A lone tryptophan marked one edge of the site on a bacterial spermine/spermidine acetyltransferase, beside loops rich in glycine, proline and acidic residues. The binder was an 86-residue miniprotein. Nothing here was measured: all structures and outcomes came from computational prediction.

Target sequence: MRPPGVHLREITDVNREAVRALRVRREQKQFVASVSRSLKQATQSPEANPWYRAVYLGDEPVGFVMLSWKPPAGPYEGRHFIWRLLVDKHHQRRGIGRETLTQIAALVRADGATELLTSYDPGDGEPWPFYQKFGFEPTGEIDDGEIVLRLTFPDE

Starting binder: MILKIKLSNGDILEVKSKEKILPETDEKIRVYEAVYQSKKGIIYYVVFKEDGKGKYSLFIRSAKQTLYLDLDSLEEVIKIIDKVLN

In silico complex, binder last:
């Protein structure tokens, strides 16, 4: 059973500024774009078919997740790719990222996928240990300097 | 752009590069990347980045080995790559 309180919400005019105020730690900025930058990138890249949600703990926004959701063309055509996953610096190390990823994987699997993709920018403080512990494995590909990862869903 | 690095073992490592804009700072860097399978079957992921000021960061990872280094020249980067992959 998932811990209570972590859930996804759409970003609307009501919560947009609170979600935009979320910040990762300074040393993490090299690995993940801010919410404001990610929303701008979503409007600039409709061909990537961006899909995003705010992450809430109770009534408090604590994170942001964005996927490329079965884009009609490009290197991830028809697949699900985690483009952004961030948790506010004041809420990290509380399992929020893992629970968010669990819920995303469930949604992607329910959409009929056999896998979930992402990539990470390698370096000191990189997010690889987080994805590795969740069960992601390298695919053997590098895309734009980022190591591509795959989570394979088990058969029933 | 493709950079070719000749390894001491005779292999040629083909390194792709392109300009990348960092996600939060909008700084431009040049990113170099290669995947290399050694004769023993070990797969190495090689990434190095140049910051426009001649400074490099080098990353090499295999199943059992991870290396991160900050280096002051492409020559030093190439020497380390050769040492690790060879």
């Amino acid at each position: 059973m998932r811990p209570p309180g972590v859930h996804l919400r759409e970003i609307t005019d009501v919560n947009r500024e609170a979600v935009r105020a979320l910040r990762v730690r300074r040393e993490q900025k090299q690995f993940v774009a801010s919410v404001s930058r990610s929303l701008k990138q979503a409007t600039q890249s409709p061909e990537a078919n961006p899909w995003y949600r705010a992450v809430y703990l109770g009534d408090e926004p604590v994170g942001f997740v964005m996927l490329s959701w079965k884009p009609p063309a490009g290197p991830y055509e028809g697949r699900h790719f985690i483009w952004r996953l961030l948790v506010d610096k004041h809420h990290q190390r509380r399992g929020i990222g893992r629970e968010t990823l669990t819920q995303i994987a469930a949604l992607v699997r329910a959409d009929g996928a056999t896998e979930l993709l992402t990539s990470y920018d390698p370096g000191d403080g990189e997010p690889w240990p987080f994805y590795q512990k969740f069960g992601f494995e390298p695919t053997g590909e590098i895309d734009d300097g980022e190591i591509v990862l795959r989570l394979t869903f088990p058969d029933e | 752009m493709i950079l070719k690095i000749k390894l001491s073992n005779g292999d040629i490592l083909e390194v792709k590069s392109k300009e990348k804009i960092l996600p939060e700072t909008d700084e431009k860097i040049r990113v170099y990347e290669a995947v290399y399978q050694s004769k023993k079957g070990i797969i190495y992921y090689v990434v190095f980045k140049e910051d426009g000021k001649g400074k490099y960061s080098l990353f090499i990872r295999s199943a059992k080995q991870t290396l991160y280094l900050d280096l002051d020249s492409l020559e030093e980067v190439i020497k380390i790559i050769d040492k690790v992959l060879n």

The binder laid its strands across target P122, I142 and I147, while one loop reached toward target R37. Each mutant was made from the best design so far, the incumbent, and compared with it. Below, residues belong to the binder unless labelled as the target's.

## Mutant 1: R61Y

R61, on strand 5, hydrogen-bonded to target Y120, formed a salt bridge with target E126 and leaned on the tryptophan, target W128. Predicted binding under R61Y was impaired, and the starting design stayed. The tyrosine touched target W128 and P138 but made neither polar contact, suggesting that aromatic packing could not replace them.

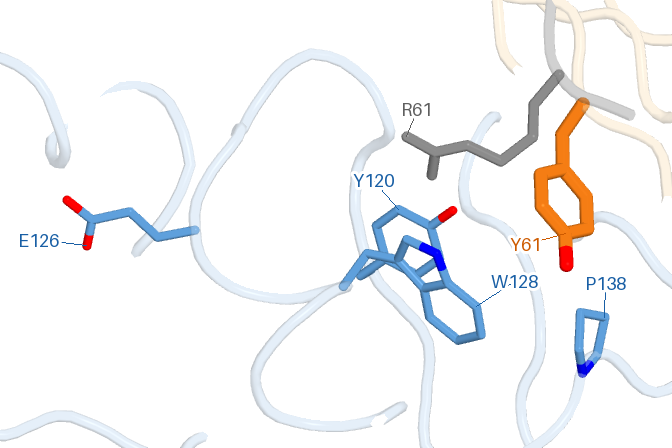
R61Y beside target Y120, E126, W128 and P138, with the old side chain gray, the new one orange and target residues blue. The close-ups each come from a single predicted structure, whose polar contacts are dashed; the text counts only contacts that most of the models share.

## Mutant 2: V31A + Y45L

V31, on strand 3, grazed target G145. Y45, on strand 4, covered target P138, G140, I142 and I147 and hydrogen-bonded to that glycine's backbone. Following these changes, the modelled complex showed roughly unchanged binding, and neither was kept. A31 made no lasting contact, while L45 met target P122, I142, G145 and I147. The binder sat differently, so this did not establish leucine as a direct substitute for tyrosine.

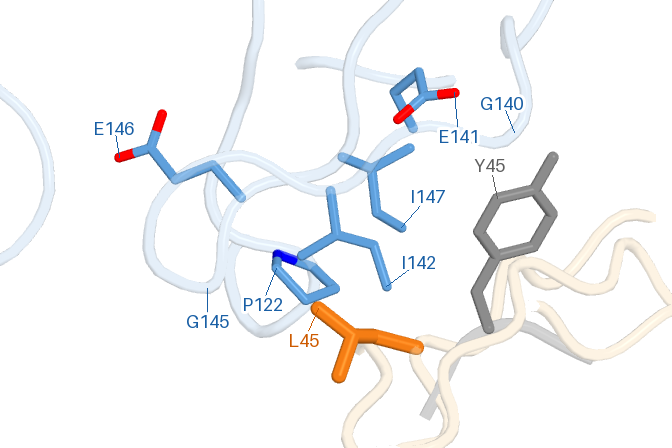
Y45L with target P122, G140, I142, G145 and I147.

## Mutant 3: E24D + E33Q + Y68F

Loop residue E24 hydrogen-bonded to target S34, E33 on strand 3 to the backbone of target G145, and Y68 on strand 6 to target E126. The prediction marked this mutant as probably a better binder, and it became the incumbent. D24 added a salt bridge to target R37, Q33 added a bond to the backbone of target I142, and F68 kept only its contact with target G123. Removing a negative charge at position 33, near an acidic target loop, may have helped, but no change was isolated.

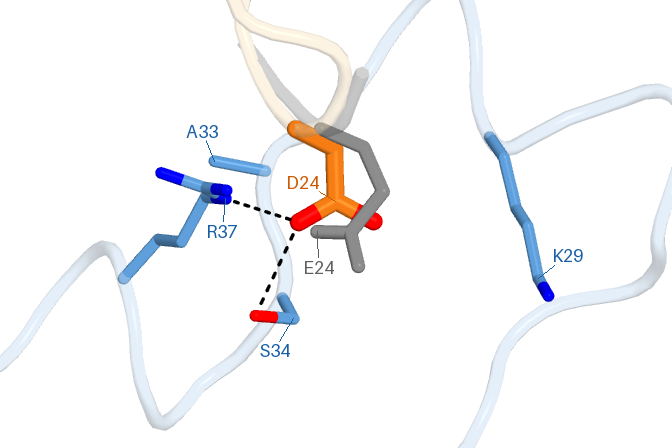
E24D with target K29, A33, S34 and R37.

## Mutant 4: P23K

P23, in the binder's loop, rested against target A33. The P23K variant was predicted to bind more tightly than the incumbent and replaced it. K23 lay along target V32 and A33, hydrogen-bonded to target R37 and the target F31 backbone, and formed salt bridges with target D121 and E146. K20 also gained a bridge to target D121, while D24 traded target S34 for target K29. Lysine probably suited the position because its hydrocarbon stem could pack while its charged tip reached the acids.

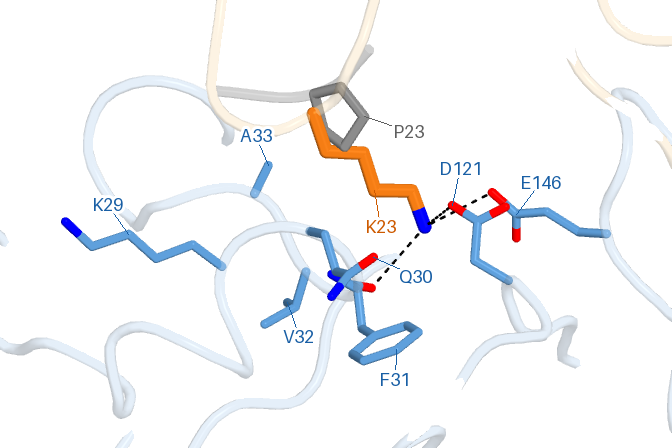
P23K with target F31, V32, A33, D121 and E146.

## Mutant 5: K18Q + Q33Y + F68Y

K18, on strand 2, paired with target D144; Q33 bonded to the backbone of target I142, D144 and G145; and F68 touched target P122 and G123. The modelled interface after these changes was plausibly far less stable, and they were dropped. Q18 replaced its salt bridge with a hydrogen bond, Y33 lost the backbone bonds, and Y68 touched target G123 and D124. K23 also lost target D121. The bulky ring at position 33 may have disturbed the fit, although blame could not be assigned.

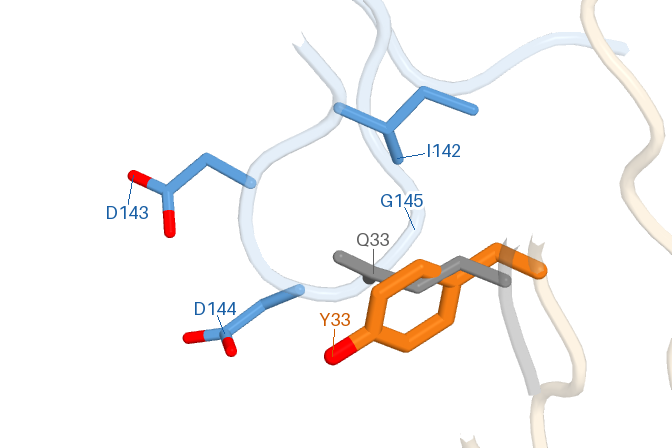
Q33Y with target I142, D143, D144 and G145.

## Mutant 6: F59L + R61L

F59, on strand 5, contacted target P122 and I147, while R61 held target Y120, E126 and W128. The prediction flagged a possible large loss of affinity, and the incumbent stood. Both leucines found nonpolar contacts, but position 61 lost its polar bonds, and K20 and K23 lost some contacts too. As with R61Y, removing the positive charge beside target E126 was a likely cost.

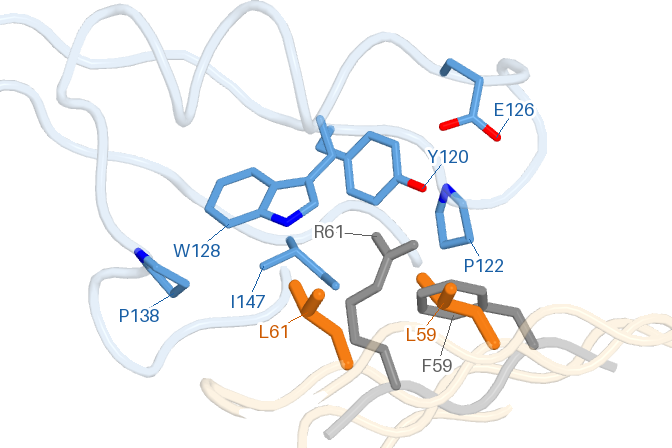
F59L + R61L with target Y120, P122, E126, W128 and I147.

## Mutant 7: K20R + K23R + K49L

K20 on strand 2, K23 in the loop and K49 on strand 4 all paired with target D121, and the first two also with target E146. Computed binding under these changes was greatly impaired, and none was retained. R23 and L49 made no stable contact, and R20 held only target D144. Losing the salt-bridge network probably explained the result, whichever change caused it.

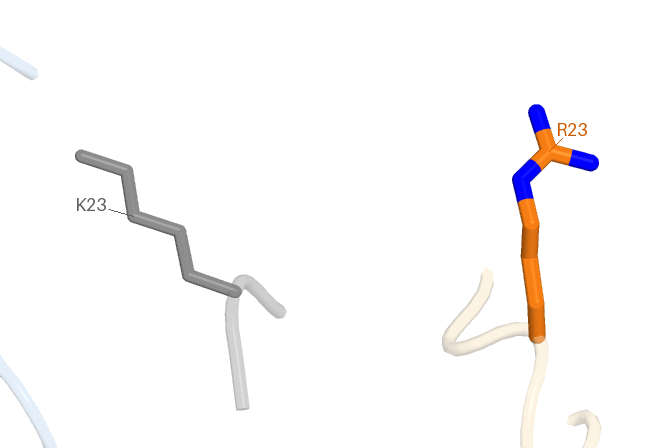
K23R, with the earlier binder superimposed on the new pose.

## Mutant 8: V35N

V35, on strand 3, sat against target I142. Following V35N, the complex showed impaired binding in the prediction, so valine stayed. N35 hydrogen-bonded to the backbone of target G140 but left the isoleucine. The new bond apparently did not repay the lost hydrophobic contact.

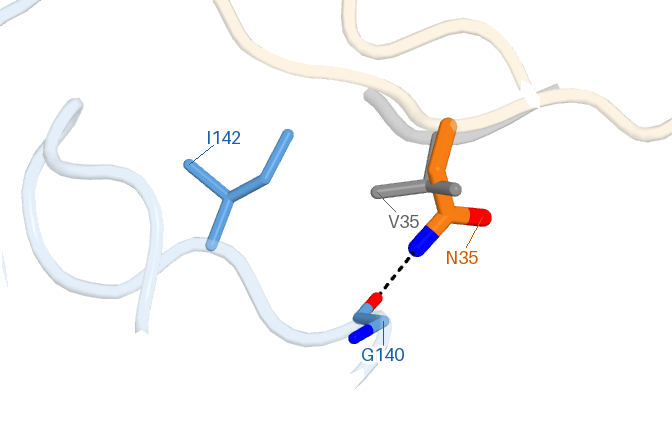
V35N with target G140 and I142.

## Mutant 9: K18S + T25S + I43L

K18 paired with target D144, the backbone of loop residue T25 bonded to target R37, and I43 on strand 4 had no persistent contact. This mutant was computed to be probably a better binder and became the incumbent. S18 hydrogen-bonded to target D144, S25 kept the backbone bond, and L43 stayed clear. The L22 backbone gained a bond to target R37, perhaps reflecting a better-seated loop, but the contacts did not clearly explain the gain.

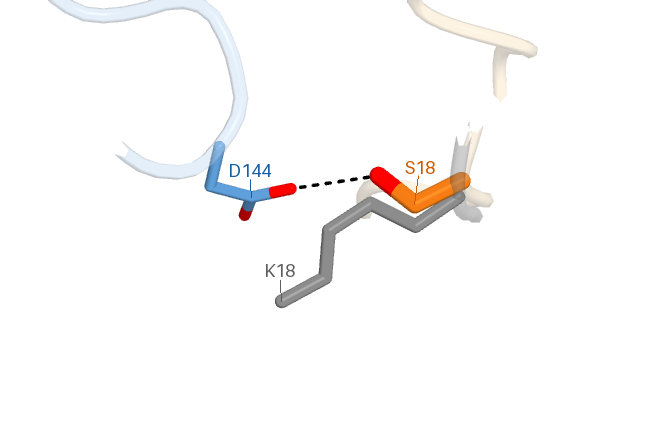
K18S with target D144.

## Mutant 10: I29V + F59A

I29, on strand 3, made no regular contact, whereas F59 touched target P122 and I147. The variant was predicted to bind more tightly than the incumbent, and both changes were carried forward. V29 remained off the interface and A59 kept only target P122, but R61 now reached target I147, and F68 reached target D124 and E126. Removing the ring may have let its neighbours settle closer, though I29V could have contributed.

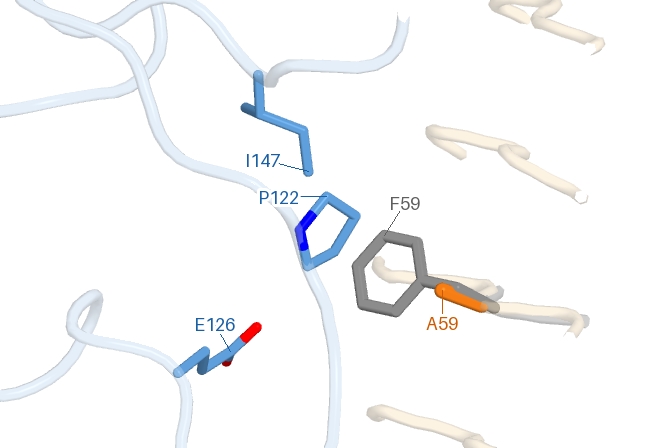
F59A with target P122, E126 and I147.

## Mutant 11: V31I + Y45F + R61K

V31 brushed target D144 and G145, Y45 bonded to the target G140 backbone, and R61 engaged target Y120, E126, W128 and I147. The modelled interface afterward was plausibly as stable as before, and the incumbent remained. I31 stayed peripheral, F45 kept its packing without the hydrogen bond, and K61 preserved the bonds to target Y120 and E126. A ring at 45 and a positive charge at 61 seemed to matter more than the exact residues.

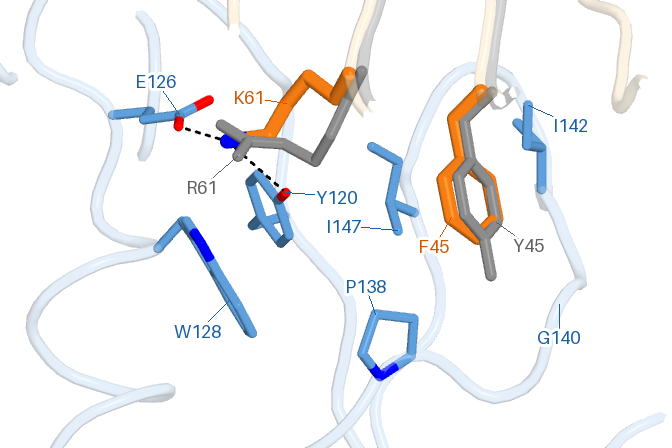
Y45F + R61K with target Y120, E126, P138, G140, I142 and I147.

## Mutant 12: V31K + K49V

V31 lay at the fringe of target D144 and G145, and K49 paired with target D121. A possible large drop in predicted affinity was flagged, and the pair was discarded. V49 lost contact, while K31 took up a bridge to target D121. Q33 lost its bond to target I142, and V47 its packing there. Supplying the charge from another strand apparently did not substitute for K49, or K31 itself upset the fit.

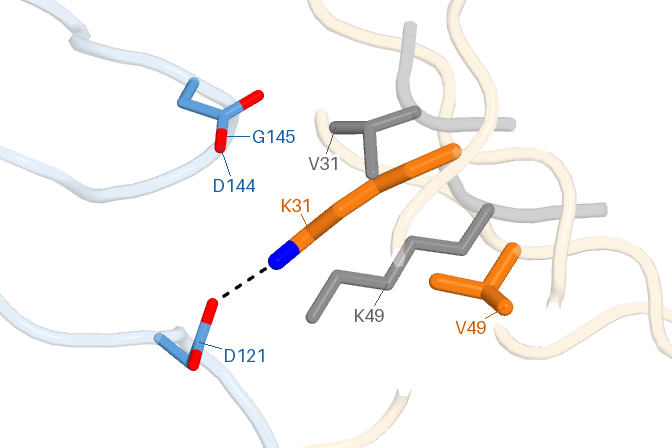
V31K + K49V with target D121, D144 and G145.

## Mutant 13: K20R

K20 bridged target D121 and E146 and bonded to the target D144 backbone. Predicted binding under K20R was preserved, and lysine stayed. R20 reproduced these contacts, which suggested that the loss in mutant 7 owed more to K23R, K49L or the combination.

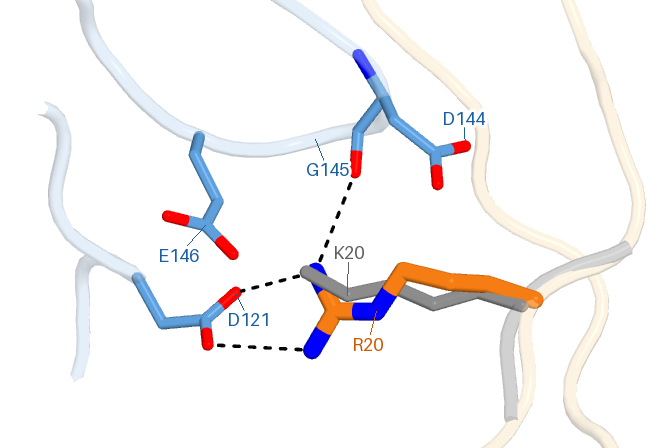
K20R with target D121, D144, G145 and E146.

## Mutant 14: K20V + L43F + Y45F

K20 held target D121 and E146, L43 skimmed target G140, and Y45 bonded to that glycine's backbone. Following these changes, the computed complex showed severely impaired binding, and the incumbent stood. V20 merely touched target D144, F43 made no lasting contact, and F45 kept its packing. K23 also lost target D121. Since Y45F had been tolerated in mutant 11, the missing charge at 20 was the likeliest cause, although L43F was not excluded.

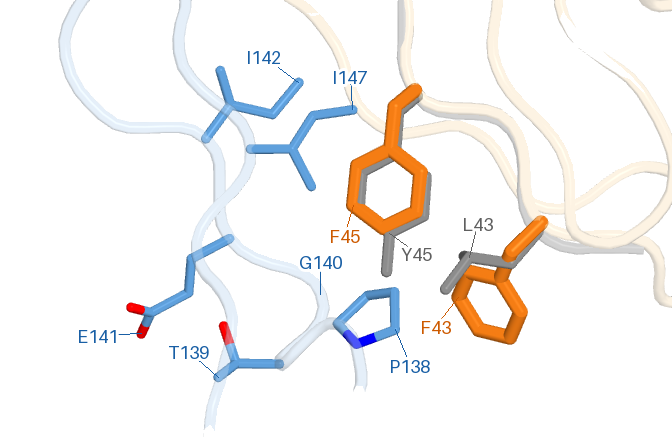
L43F + Y45F with target P138, G140, I142 and I147.

## Mutant 15: D24N

D24, in the loop, rested against target K29. The D24N variant was expected to bind about as tightly as the incumbent and was not adopted. N24 bonded to the backbone of target K29, V32 and S34, but K23 lost its bond to target F31 and approached the like-charged target R84. Gains and losses may have cancelled.

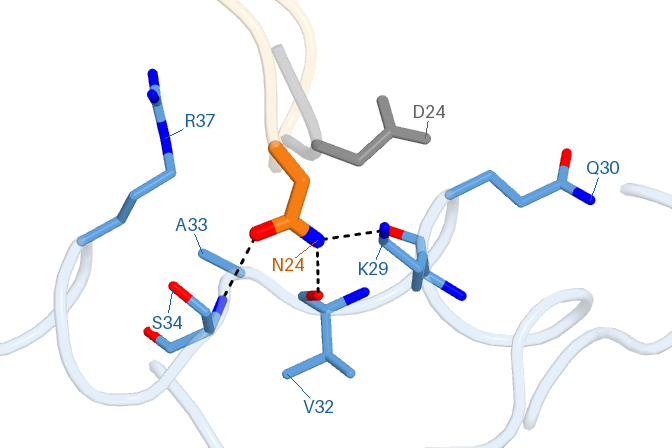
D24N with target K29, V32, A33, S34 and R37.

## The resulting design

Mutant 10 was the best overall, with predicted binding far better than at the start. It carried K18S + P23K + E24D + T25S + I29V + E33Q + I43L + F59A + Y68F.

Final binder: MILKIKLSNGDILEVKSSEKILKDSDEKVRVYQAVYQSKKGILYYVVFKEDGKGKYSLAIRSAKQTLFLDLDSLEEVIKIIDKVLN

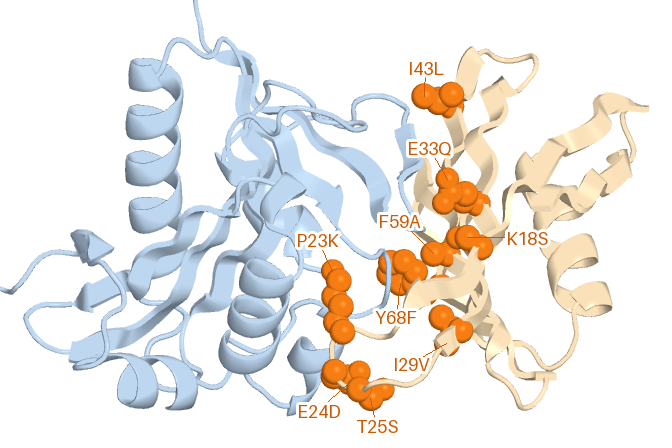
The final complex, with the target pale blue, the binder pale orange and side chains differing from the start as orange spheres.

The predictions favored positive charges around target D121 and E146: lysine or arginine at binder position 20, and lysines at 23 and 49. They also favored arginine or lysine at 61, facing target Y120 and E126. The nonpolar patch around target P122, I142 and I147 was served by V35, V47 and an aromatic ring at 45. Glutamine at 33, alanine at 59 and phenylalanine at 68 belonged to favored combinations, though none was tested alone. The predictions disfavored a polar replacement for V35, the combination that put a bulky ring at 33, and every mutant that removed the positive charge from 20, 49 or 61.